Researcher: The target is a redox-active protein of the C_GCAxxG_C_C family from Fibrobacteraceae: MKEYAKDYHAKHLGNCAMSVAAAWLNAHQGDMSEVERFRSCGGGRAEGGLCGALYAALQYCPAQKDKITEEFRKRCNGTLCSELRPSKNHTCNDRVGVAAAILDELEESK

The starting binder is an antibody Fv, numbered sequentially along each chain: VH: QVQLVQSGAEVKKPGASVKVSCKAFGYTFTRYAIHWVRQAPGQGLEWVGWIHPKDGKTNYAQKFQGRVTMTRDTSISTAYMELSRLRSDDTAVYYCARLGFISPDSVIWGQGTMVTVSS VL: DIQMTQSPSSVSASVGDRVTIACRASESIRFYLNWYQQRPGKAPQLLIYAASFLESGVPSRFSGSGSGTDFTLTINSLQPEDFATYYCQQGYTSPYTFGGGTKLEIK

Computed backbone of the complex, before any changes:
Amino acid sequence: MKEYAKDYHAKHLGNCAMSVAAAWLNAHQGDMSEVERFRSCGGGRAEGGLCGALYAALQYCPAQKDKITEEFRKRCNGTLCSELRPSKNHTCNDRVGVAAAILDELEESK
Amino acid sequence: QVQLVQSGAEVKKPGASVKVSCKAFGYTFTRYAIHWVRQAPGQGLEWVGWIHPKDGKTNYAQKFQGRVTMTRDTSISTAYMELSRLRSDDTAVYYCARLGFISPDSVIWGQGTMVTVSS
Amino acid sequence: DIQMTQSPSSVSASVGDRVTIACRASESIRFYLNWYQQRPGKAPQLLIYAASFLESGVPSRFSGSGSGTDFTLTINSLQPEDFATYYCQQGYTSPYTFGGGTKLEIK
């Protein structure tokens, strides 16, 4: 999922949330039409001001939400768009990659 | 090298069933759906459905619902498509494929399996 | 179901010509569109993915454009190996329907 999500985002096919959603749907045989529900979740507009990439990951794996959130916070030094956007240490594309990688790792551990 | 290899040509009578196999090589079989697509002689491509090898979940085009069954055996990286109650208009080449729409190098087609339905 | 309409159904052209093939979806598929080339007796081969991106190893004389419902495959400076049948396929929602095909013939 990591490389798919980063490539989707790098091609400007959608925002960070849509990019993680597309990677999940591709890996789980969902229709790409479902990506549209995340269109309004970019730029800090996701619930609670969450990073869109993290938000999308939580929607697909709600049973693992605490684990996903803590691992994302550890790798990105925050969970909110307002905390993450000023950072010089990672890009939106990097955060898309982190969220998708966490999903990959959860599937590998099963 | 990454490839899909299909079983050989089949000749069937109307009312029979046919089962086509598709063996995957060079990639993790359980990571990607296998799509089935058919092409009648001189005609276009027609999507039949997909199976996901990890859990066996399927999705069939409405035209084939009730006549098609897709299965897989993950121990030999092989997908199957069975079509029942065959008619003469089921005569076609049947392809298995791994399909993708967003990434390069994500599409792999099998060589095709000719199924002829004749009296 | 999303219907994919290709035009023309066939075209005659000469080596060196520019050829344009159209594909129209019955509802928006955004950019979830593949273009395939199929030679007689062979499986289809991917040319273009995501409406406009070239597959690995595909010559730059091939290009794709469009989004939403209207899409175009263009072949610049047609070569002898380009005489084949071309199909579009949408990947937006199942069933993942194909266009009817466009047969490109030598004049």
């Amino acid at each position: 999922m990591k490389e798919y999500a980063k490539d989707y985002h790098a091609k400007h096919l959608g925002n960070c949330a849509m990019s993680v959603a597309a990677a999940w749907l591709n890996a789980h045989q969902g229709d790409m039409s479902e990506v549209e529900r995340f269109r309004s979740c970019g730029g800090g507009r996701a619930e609670g001001g969450l990073c869109g990439a993290l938000y999308a990951a939580l929607q697909y794996c709600p049973a693992q939400k605490d684990k996903i959130t803590e691992e994302f916070r550890k790798r990105c030094n925050g969970t909110l768009c307002s905390e993450l956007r000023p950072s010089k240490n990672h890009t939106c594309n990097d955060r898309v990659g982190v969220a998708a990688a966490i999903l990959d790792e959860l599937e590998e551990s099963k | 090298q990454v490839q899909l290899v299909q079983s050989g040509a089949e000749v069937k009578k109307p009312g029979a069933s046919v089962k086509v196999s598709c063996k995957a090589f060079g990639y993790t079989f359980t990571r990607y759906a296998i799509h089935w697509v058919r092409q009648a002689p001189g005609q276009g491509l027609e999507w039949v459905g997909w199976i996901h090898p990890k859990d066996g979940k399927t999705n069939y085009a409405q035209k084939f619902q009730g006549r098609v069954t897709m299965t897989r055996d993950t121990s030999i990286s092989t997908a199957y498509m069975e079509l029942s109650r065959l008619r003469s208009d089921d005569t076609a080449v049947y392809y298995c494929a791994r399909l993708g729409f967003i990434s390069p190098d994500s599409v792999i087609w099998g060589q095709g399996t000719m199924v002829t339905v004749s009296s | 179901d999303i219907q994919m309409t290709q035009s023309p159904s066939s075209v005659s052209a000469s080596v060196g010509d520019r050829v344009t093939i159209a594909c129209r979806a019955s509802e928006s598929i955004r950019f979830y569109l593949n273009w395939y080339q199929q030679r007689p007796g062979k499986a289809p081969q991917l040319l273009i993915y995501a409406a406009s991106f070239l597959e690995s190893g595909v010559p730059s004389r091939f290009s794709g454009s469009g989004s939403g419902t209207d899409f175009t495959l263009t072949i610049n400076s047609l070569q002898p190996e380009d005489f084949a049948t071309y199909y579009c396929q949408q990947g937006y929602t199942s069933p993942y329907t194909f266009g009817g095909g466009t047969k490109l013939e030598i004049k």

What does the site look like?

Modeller: One part is a target helix carrying Tyr4, Asp7, Tyr8 and Lys11, followed by Leu13 in a loop. Another runs from loop residues Gln29, Gly30 and Asp31 into a helix bearing Met32, Ser33 and Glu36. All structures and binding effects here are computed, not measured, and may be mistaken.

Researcher: What does heavy-chain R31P do in CDR-H1?

Modeller: It is strongly disfavored by the calculation. The arginine has no stable target contact, and the mutant cannot be placed reliably, so contacts do not explain this. Proline may distort the loop backbone.

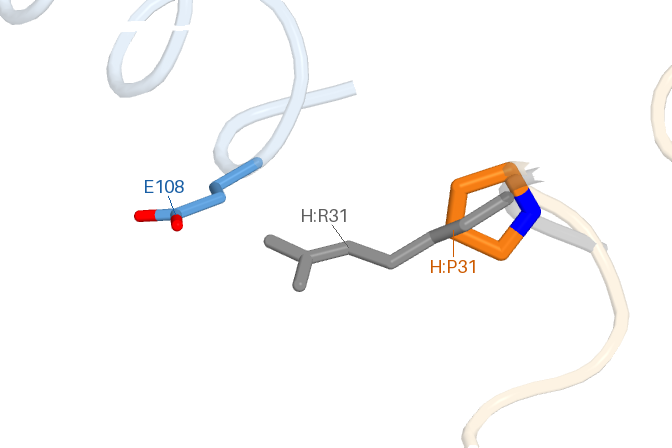
Heavy-chain R31P is overlaid on the earlier pose near target Glu108, with the old side chain gray, the new one orange and the target blue. These views use one predicted model apiece and draw its polar contacts as dashes; only those that persist from model to model count as bonds in the text.

Researcher: And light-chain T93R, in CDR-L3?

Modeller: The modelled interaction gets stronger, and this mutant becomes the current lead. Threonine packs against and hydrogen-bonds to target Asp31, whereas arginine only grazes Asp31 and Ser33. A positive charge near the aspartate may help. Meanwhile, target Gln29 gains a hydrogen bond from heavy-chain His52 and loses its packing with heavy-chain Ala33.

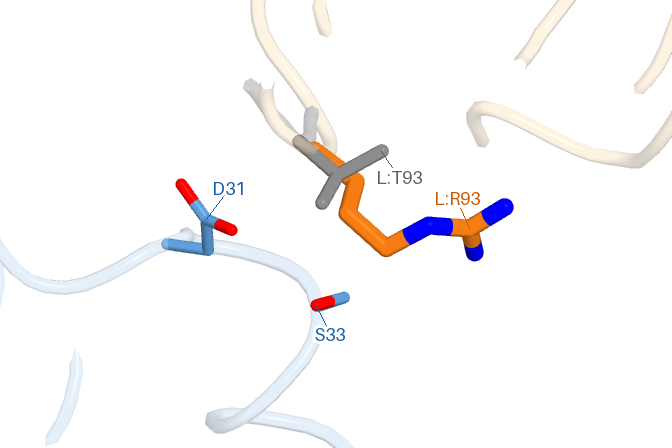
Light-chain T93R is shown with target Asp31 and Ser33.

Researcher: What about light-chain Y96V in the same loop?

Modeller: That is a large predicted loss. Tyrosine hydrogen-bonds to target Asp31, while the valine mutant has no dependable pose. A short, branched side chain may support the loop poorly.

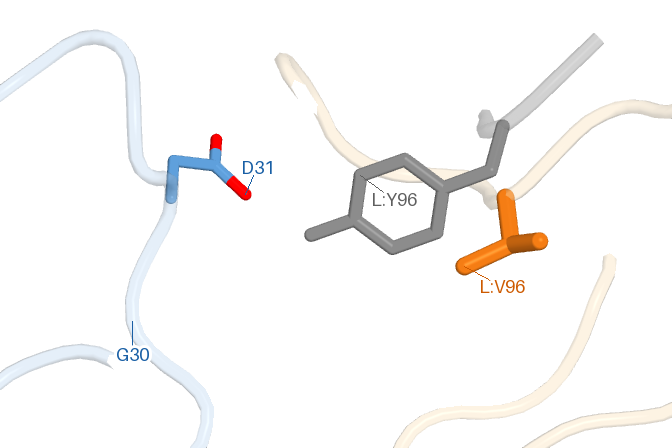
Light-chain Y96V is shown with target Gly30 and Asp31.

Researcher: How does light-chain R30T fare in CDR-L1?

Modeller: It is predicted to strengthen binding and joins the current lead. Arginine hydrogen-bonds to target Tyr8 and the Leu13 backbone and forms a salt bridge with Glu36, but it also sits near target Arg39. Threonine just brushes Glu36, so relief of charge repulsion may outweigh the lost bonds. Heavy-chain Ser103 and Pro104 also gain packing against target Tyr4 and Asp7, respectively, as does light-chain Tyr92 against target Glu36.

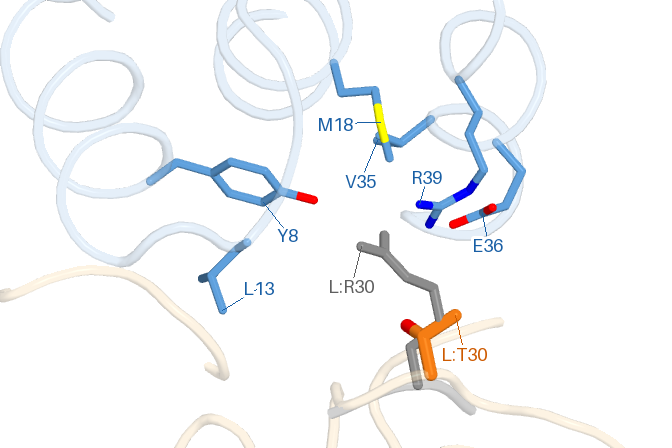
Light-chain R30T is shown with target Tyr8, Leu13, Glu36 and Arg39.

Researcher: What happens with light-chain Y92V in CDR-L3?

Modeller: The calculation favors it, so it is carried forward too. Valine keeps the backbone hydrogen bond to target Met32 and the packing against Ser33. It gives up the backbone bond to Ser33 and the packing against Met32 and Glu36. Light-chain Thr30, Phe31 and Phe53 gain packing, while heavy-chain Ser103 and Pro104 and light-chain Ser94 lose contacts. The smaller residue may let the light chain settle better.

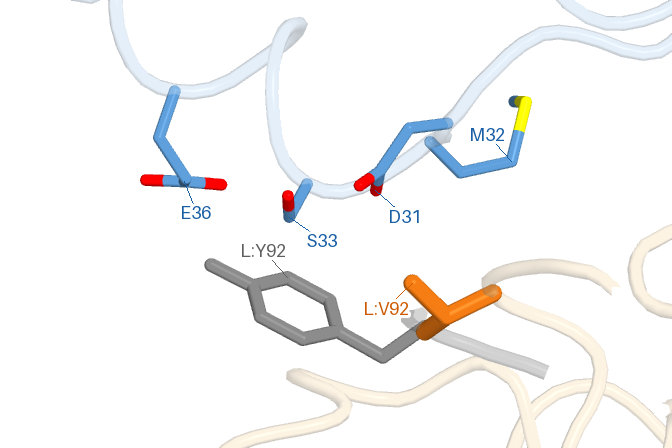
Light-chain Y92V is shown with target Met32, Ser33 and Glu36.

Researcher: And light-chain R93E?

Modeller: The modelled interaction gets much weaker. In the current lead, this arginine packs against target Asp31 and forms a salt bridge with it. Glutamate puts a negative charge there instead, probably turning attraction into repulsion.

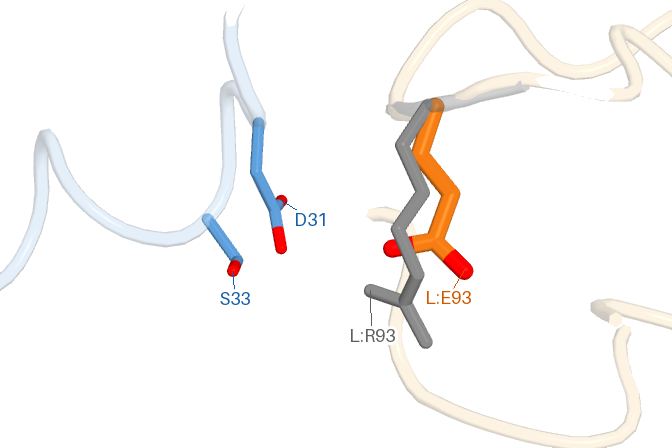
Light-chain R93E is shown with target Asp31 and Ser33.

Researcher: What does light-chain F53L do in CDR-L2?

Modeller: Predicted binding is about the same, and the current lead stays. Phenylalanine rests against target Lys11 and Leu13, while leucine hardly reaches Lys11. The ring's packing therefore seems dispensable.

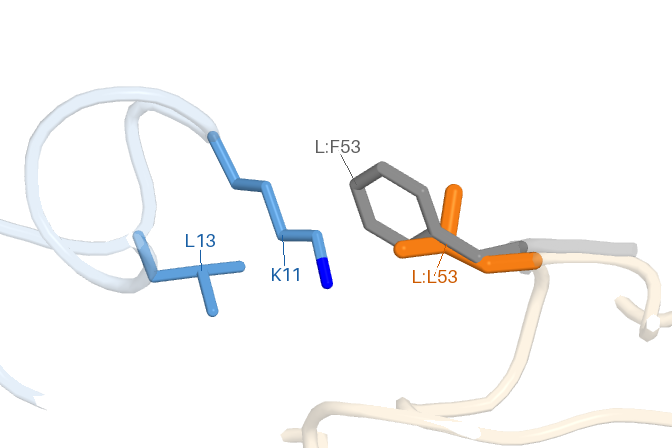
Light-chain F53L is shown with target Lys11 and Leu13.

Researcher: How about light-chain V92L?

Modeller: It is predicted to weaken binding. Leucine keeps valine's contacts and adds packing against target Met32. However, light-chain Thr30 and Phe53 lose packing, and heavy-chain Ile102 loses its backbone hydrogen bond to target Lys11. As with tyrosine, extra bulk here may disturb the fit elsewhere.

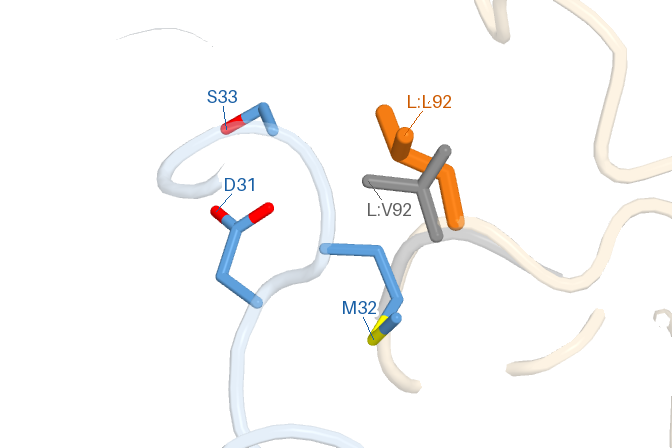
Light-chain V92L is shown with target Asp31, Met32 and Ser33.

Researcher: What comes of heavy-chain I102Y in CDR-H3?

Modeller: A large predicted loss. Isoleucine nestles against target Tyr4, Tyr8 and Leu13. Tyrosine extends that packing to Asp7 and Lys11 and adds hydrogen bonds, but light-chain Thr30 and Val92 lose their packing against target Glu36 and Ser33. The ring may be too large for the rest of the binder to sit well.

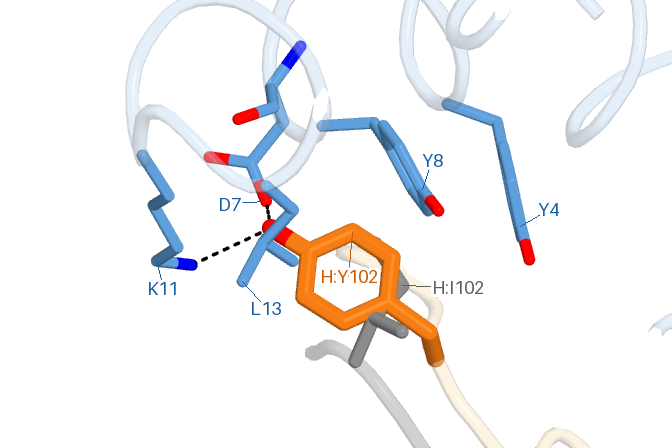
Heavy-chain I102Y is shown with target Tyr4, Asp7, Tyr8, Lys11 and Leu13.

Researcher: And light-chain R93Y?

Modeller: This mutant is disfavored by the calculation. Tyrosine still lies against target Asp31 but cannot form the salt bridge, which suggests that packing does not substitute for charge.

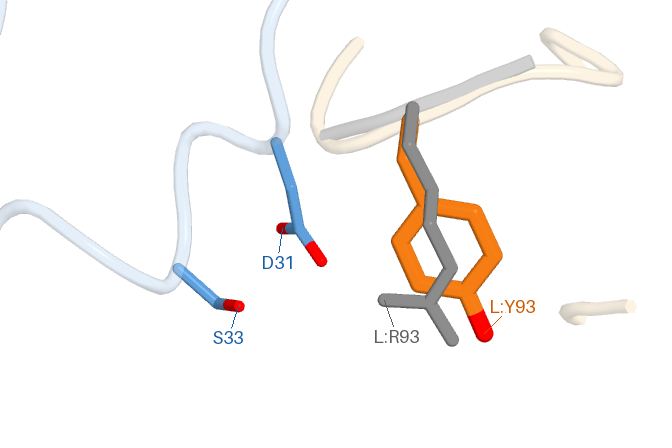
Light-chain R93Y is shown with target Asp31 and Ser33.

Researcher: What about light-chain Y96L?

Modeller: The prediction hardly moves, and the mutation is not kept. In the current lead, tyrosine only skims target Gly30, and leucine makes no lasting contact. Leucine may fill space that valine cannot, but the two mutations are made in different leads, so the comparison is uncertain.

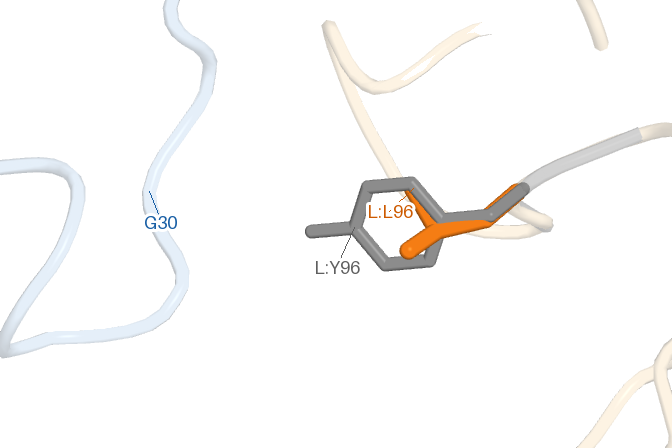
Light-chain Y96L is shown with target Gly30.

Researcher: How does light-chain Y32M fare in CDR-L1?

Modeller: It is predicted to weaken binding greatly. The tyrosine hydrogen-bonds to target Tyr8 and packs against target Tyr8 and Met32. Methionine keeps only the contact with target Met32. Both ring and hydroxyl may matter, though this mutant cannot separate them.

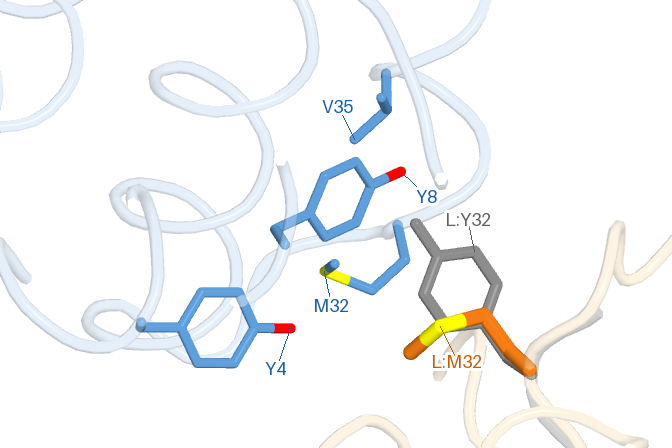
Light-chain Y32M is shown with target Tyr4, Tyr8, Met32 and Val35.

Researcher: And light-chain R93H?

Modeller: The modelled interaction gets weaker. Histidine preserves the packing against target Asp31 without the salt bridge. It is mostly uncharged at neutral pH, which probably makes it a poorer partner for aspartate.

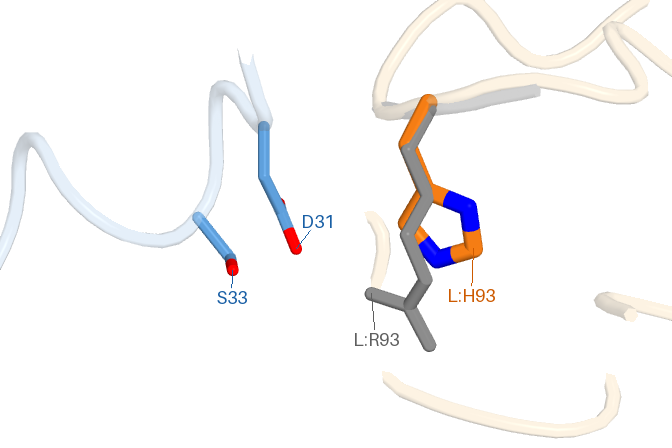
Light-chain R93H is shown with target Asp31 and Ser33.

Researcher: What does heavy-chain I102F do?

Modeller: The calculation strongly disfavors it. Phenylalanine adds packing against target Asp7 and Lys11 but loses the backbone hydrogen bond to Lys11. Since both aromatic replacements fare badly, ring size or shape is a likelier cause than tyrosine's hydroxyl.

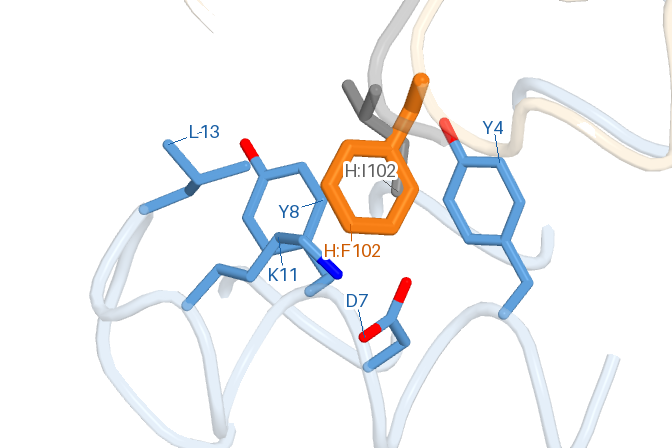
Heavy-chain I102F is shown with target Tyr4, Asp7, Tyr8, Lys11 and Leu13.

Researcher: How about heavy-chain P104L, also in CDR-H3?

Modeller: There is no clear predicted change, so proline stays. Neither side chain holds a steady contact with the target. Neighboring heavy-chain Ser103 gains a hydrogen bond to target Asp7, while heavy-chain Ile102 and light-chain Phe53 each give up a contact, and these shifts may cancel.

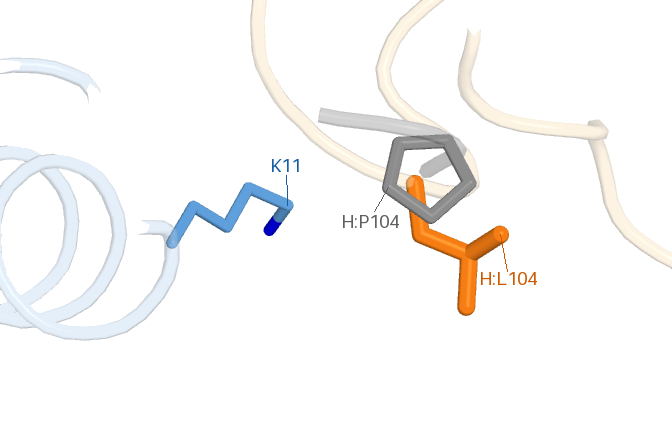
Heavy-chain P104L is shown with target Lys11.

Researcher: What if light-chain R93T restores the starting residue?

Modeller: That gives a predicted loss. Threonine packs against target Asp31 but has no charge to pair with it. The preference for arginine thus persists alongside the other retained mutations.

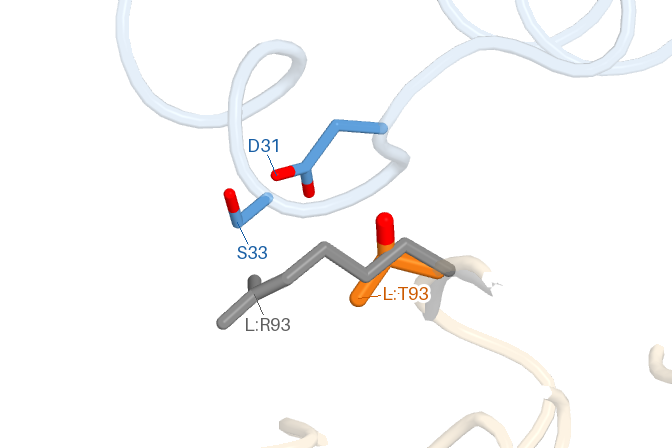
Light-chain R93T is shown with target Asp31 and Ser33.

Researcher: And light-chain F31H in CDR-L1?

Modeller: Modelled binding is essentially unchanged, and the current lead stands. Both rings pack against target Leu13. Histidine trades packing against target Tyr8 for a hydrogen bond to it, apparently an even exchange.

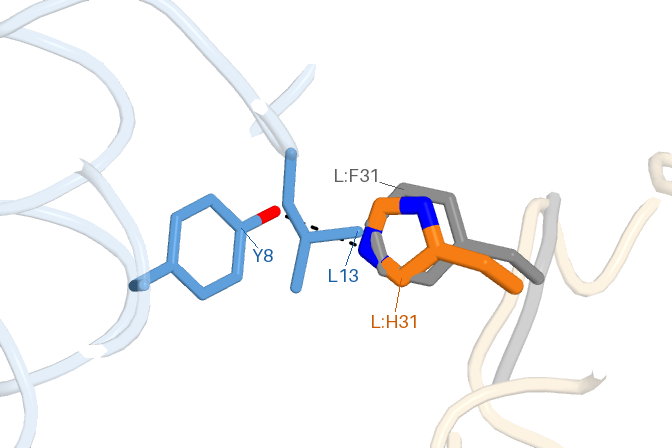
Light-chain F31H is shown with target Tyr8 and Leu13.

Researcher: Which design ranks best overall?

Modeller: The one carrying light-chain R30T, Y92V and T93R. It is a large predicted gain over the start, with a confidently modelled interface: VH: QVQLVQSGAEVKKPGASVKVSCKAFGYTFTRYAIHWVRQAPGQGLEWVGWIHPKDGKTNYAQKFQGRVTMTRDTSISTAYMELSRLRSDDTAVYYCARLGFISPDSVIWGQGTMVTVSS VL: DIQMTQSPSSVSASVGDRVTIACRASESITFYLNWYQQRPGKAPQLLIYAASFLESGVPSRFSGSGSGTDFTLTINSLQPEDFATYYCQQGVRSPYTFGGGTKLEIK

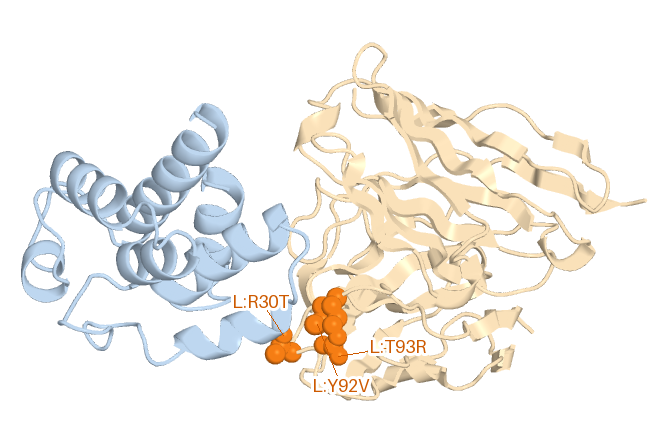
The final complex is shown with the target pale blue, the binder pale orange and the side chains of light-chain R30T, Y92V and T93R as orange spheres.

Researcher: So what does this target want from a binder?

Modeller: Around target Tyr4, Tyr8 and Leu13, the predictions favor the branched aliphatic side chain of heavy-chain Ile102, with light-chain Tyr32 supplying a ring and a hydrogen bond to target Tyr8. Opposite target Asp31 they favor a positive charge, as in light-chain Arg93. Compact residues do better at two other positions: light-chain Val92 by target Met32 and Ser33, and neutral light-chain Thr30 by target Glu36 and Arg39.

In the final model, heavy-chain Arg31 also forms a salt bridge with target Glu108, and heavy-chain Trp50 and His52, both untested, pack against target Gln29. The calculation tolerates histidine at light-chain 31 and leucine at light-chain 53, light-chain 96 or heavy-chain 104.

The predictions argue against proline at heavy-chain 31 and aromatic rings at heavy-chain 102. On the light chain, they disfavor arginine at 30, methionine at 32, bulkier residues at 92, neutral or especially acidic residues at 93, and valine at 96. They repeatedly favor a smaller side chain over a larger one that touches more of the target.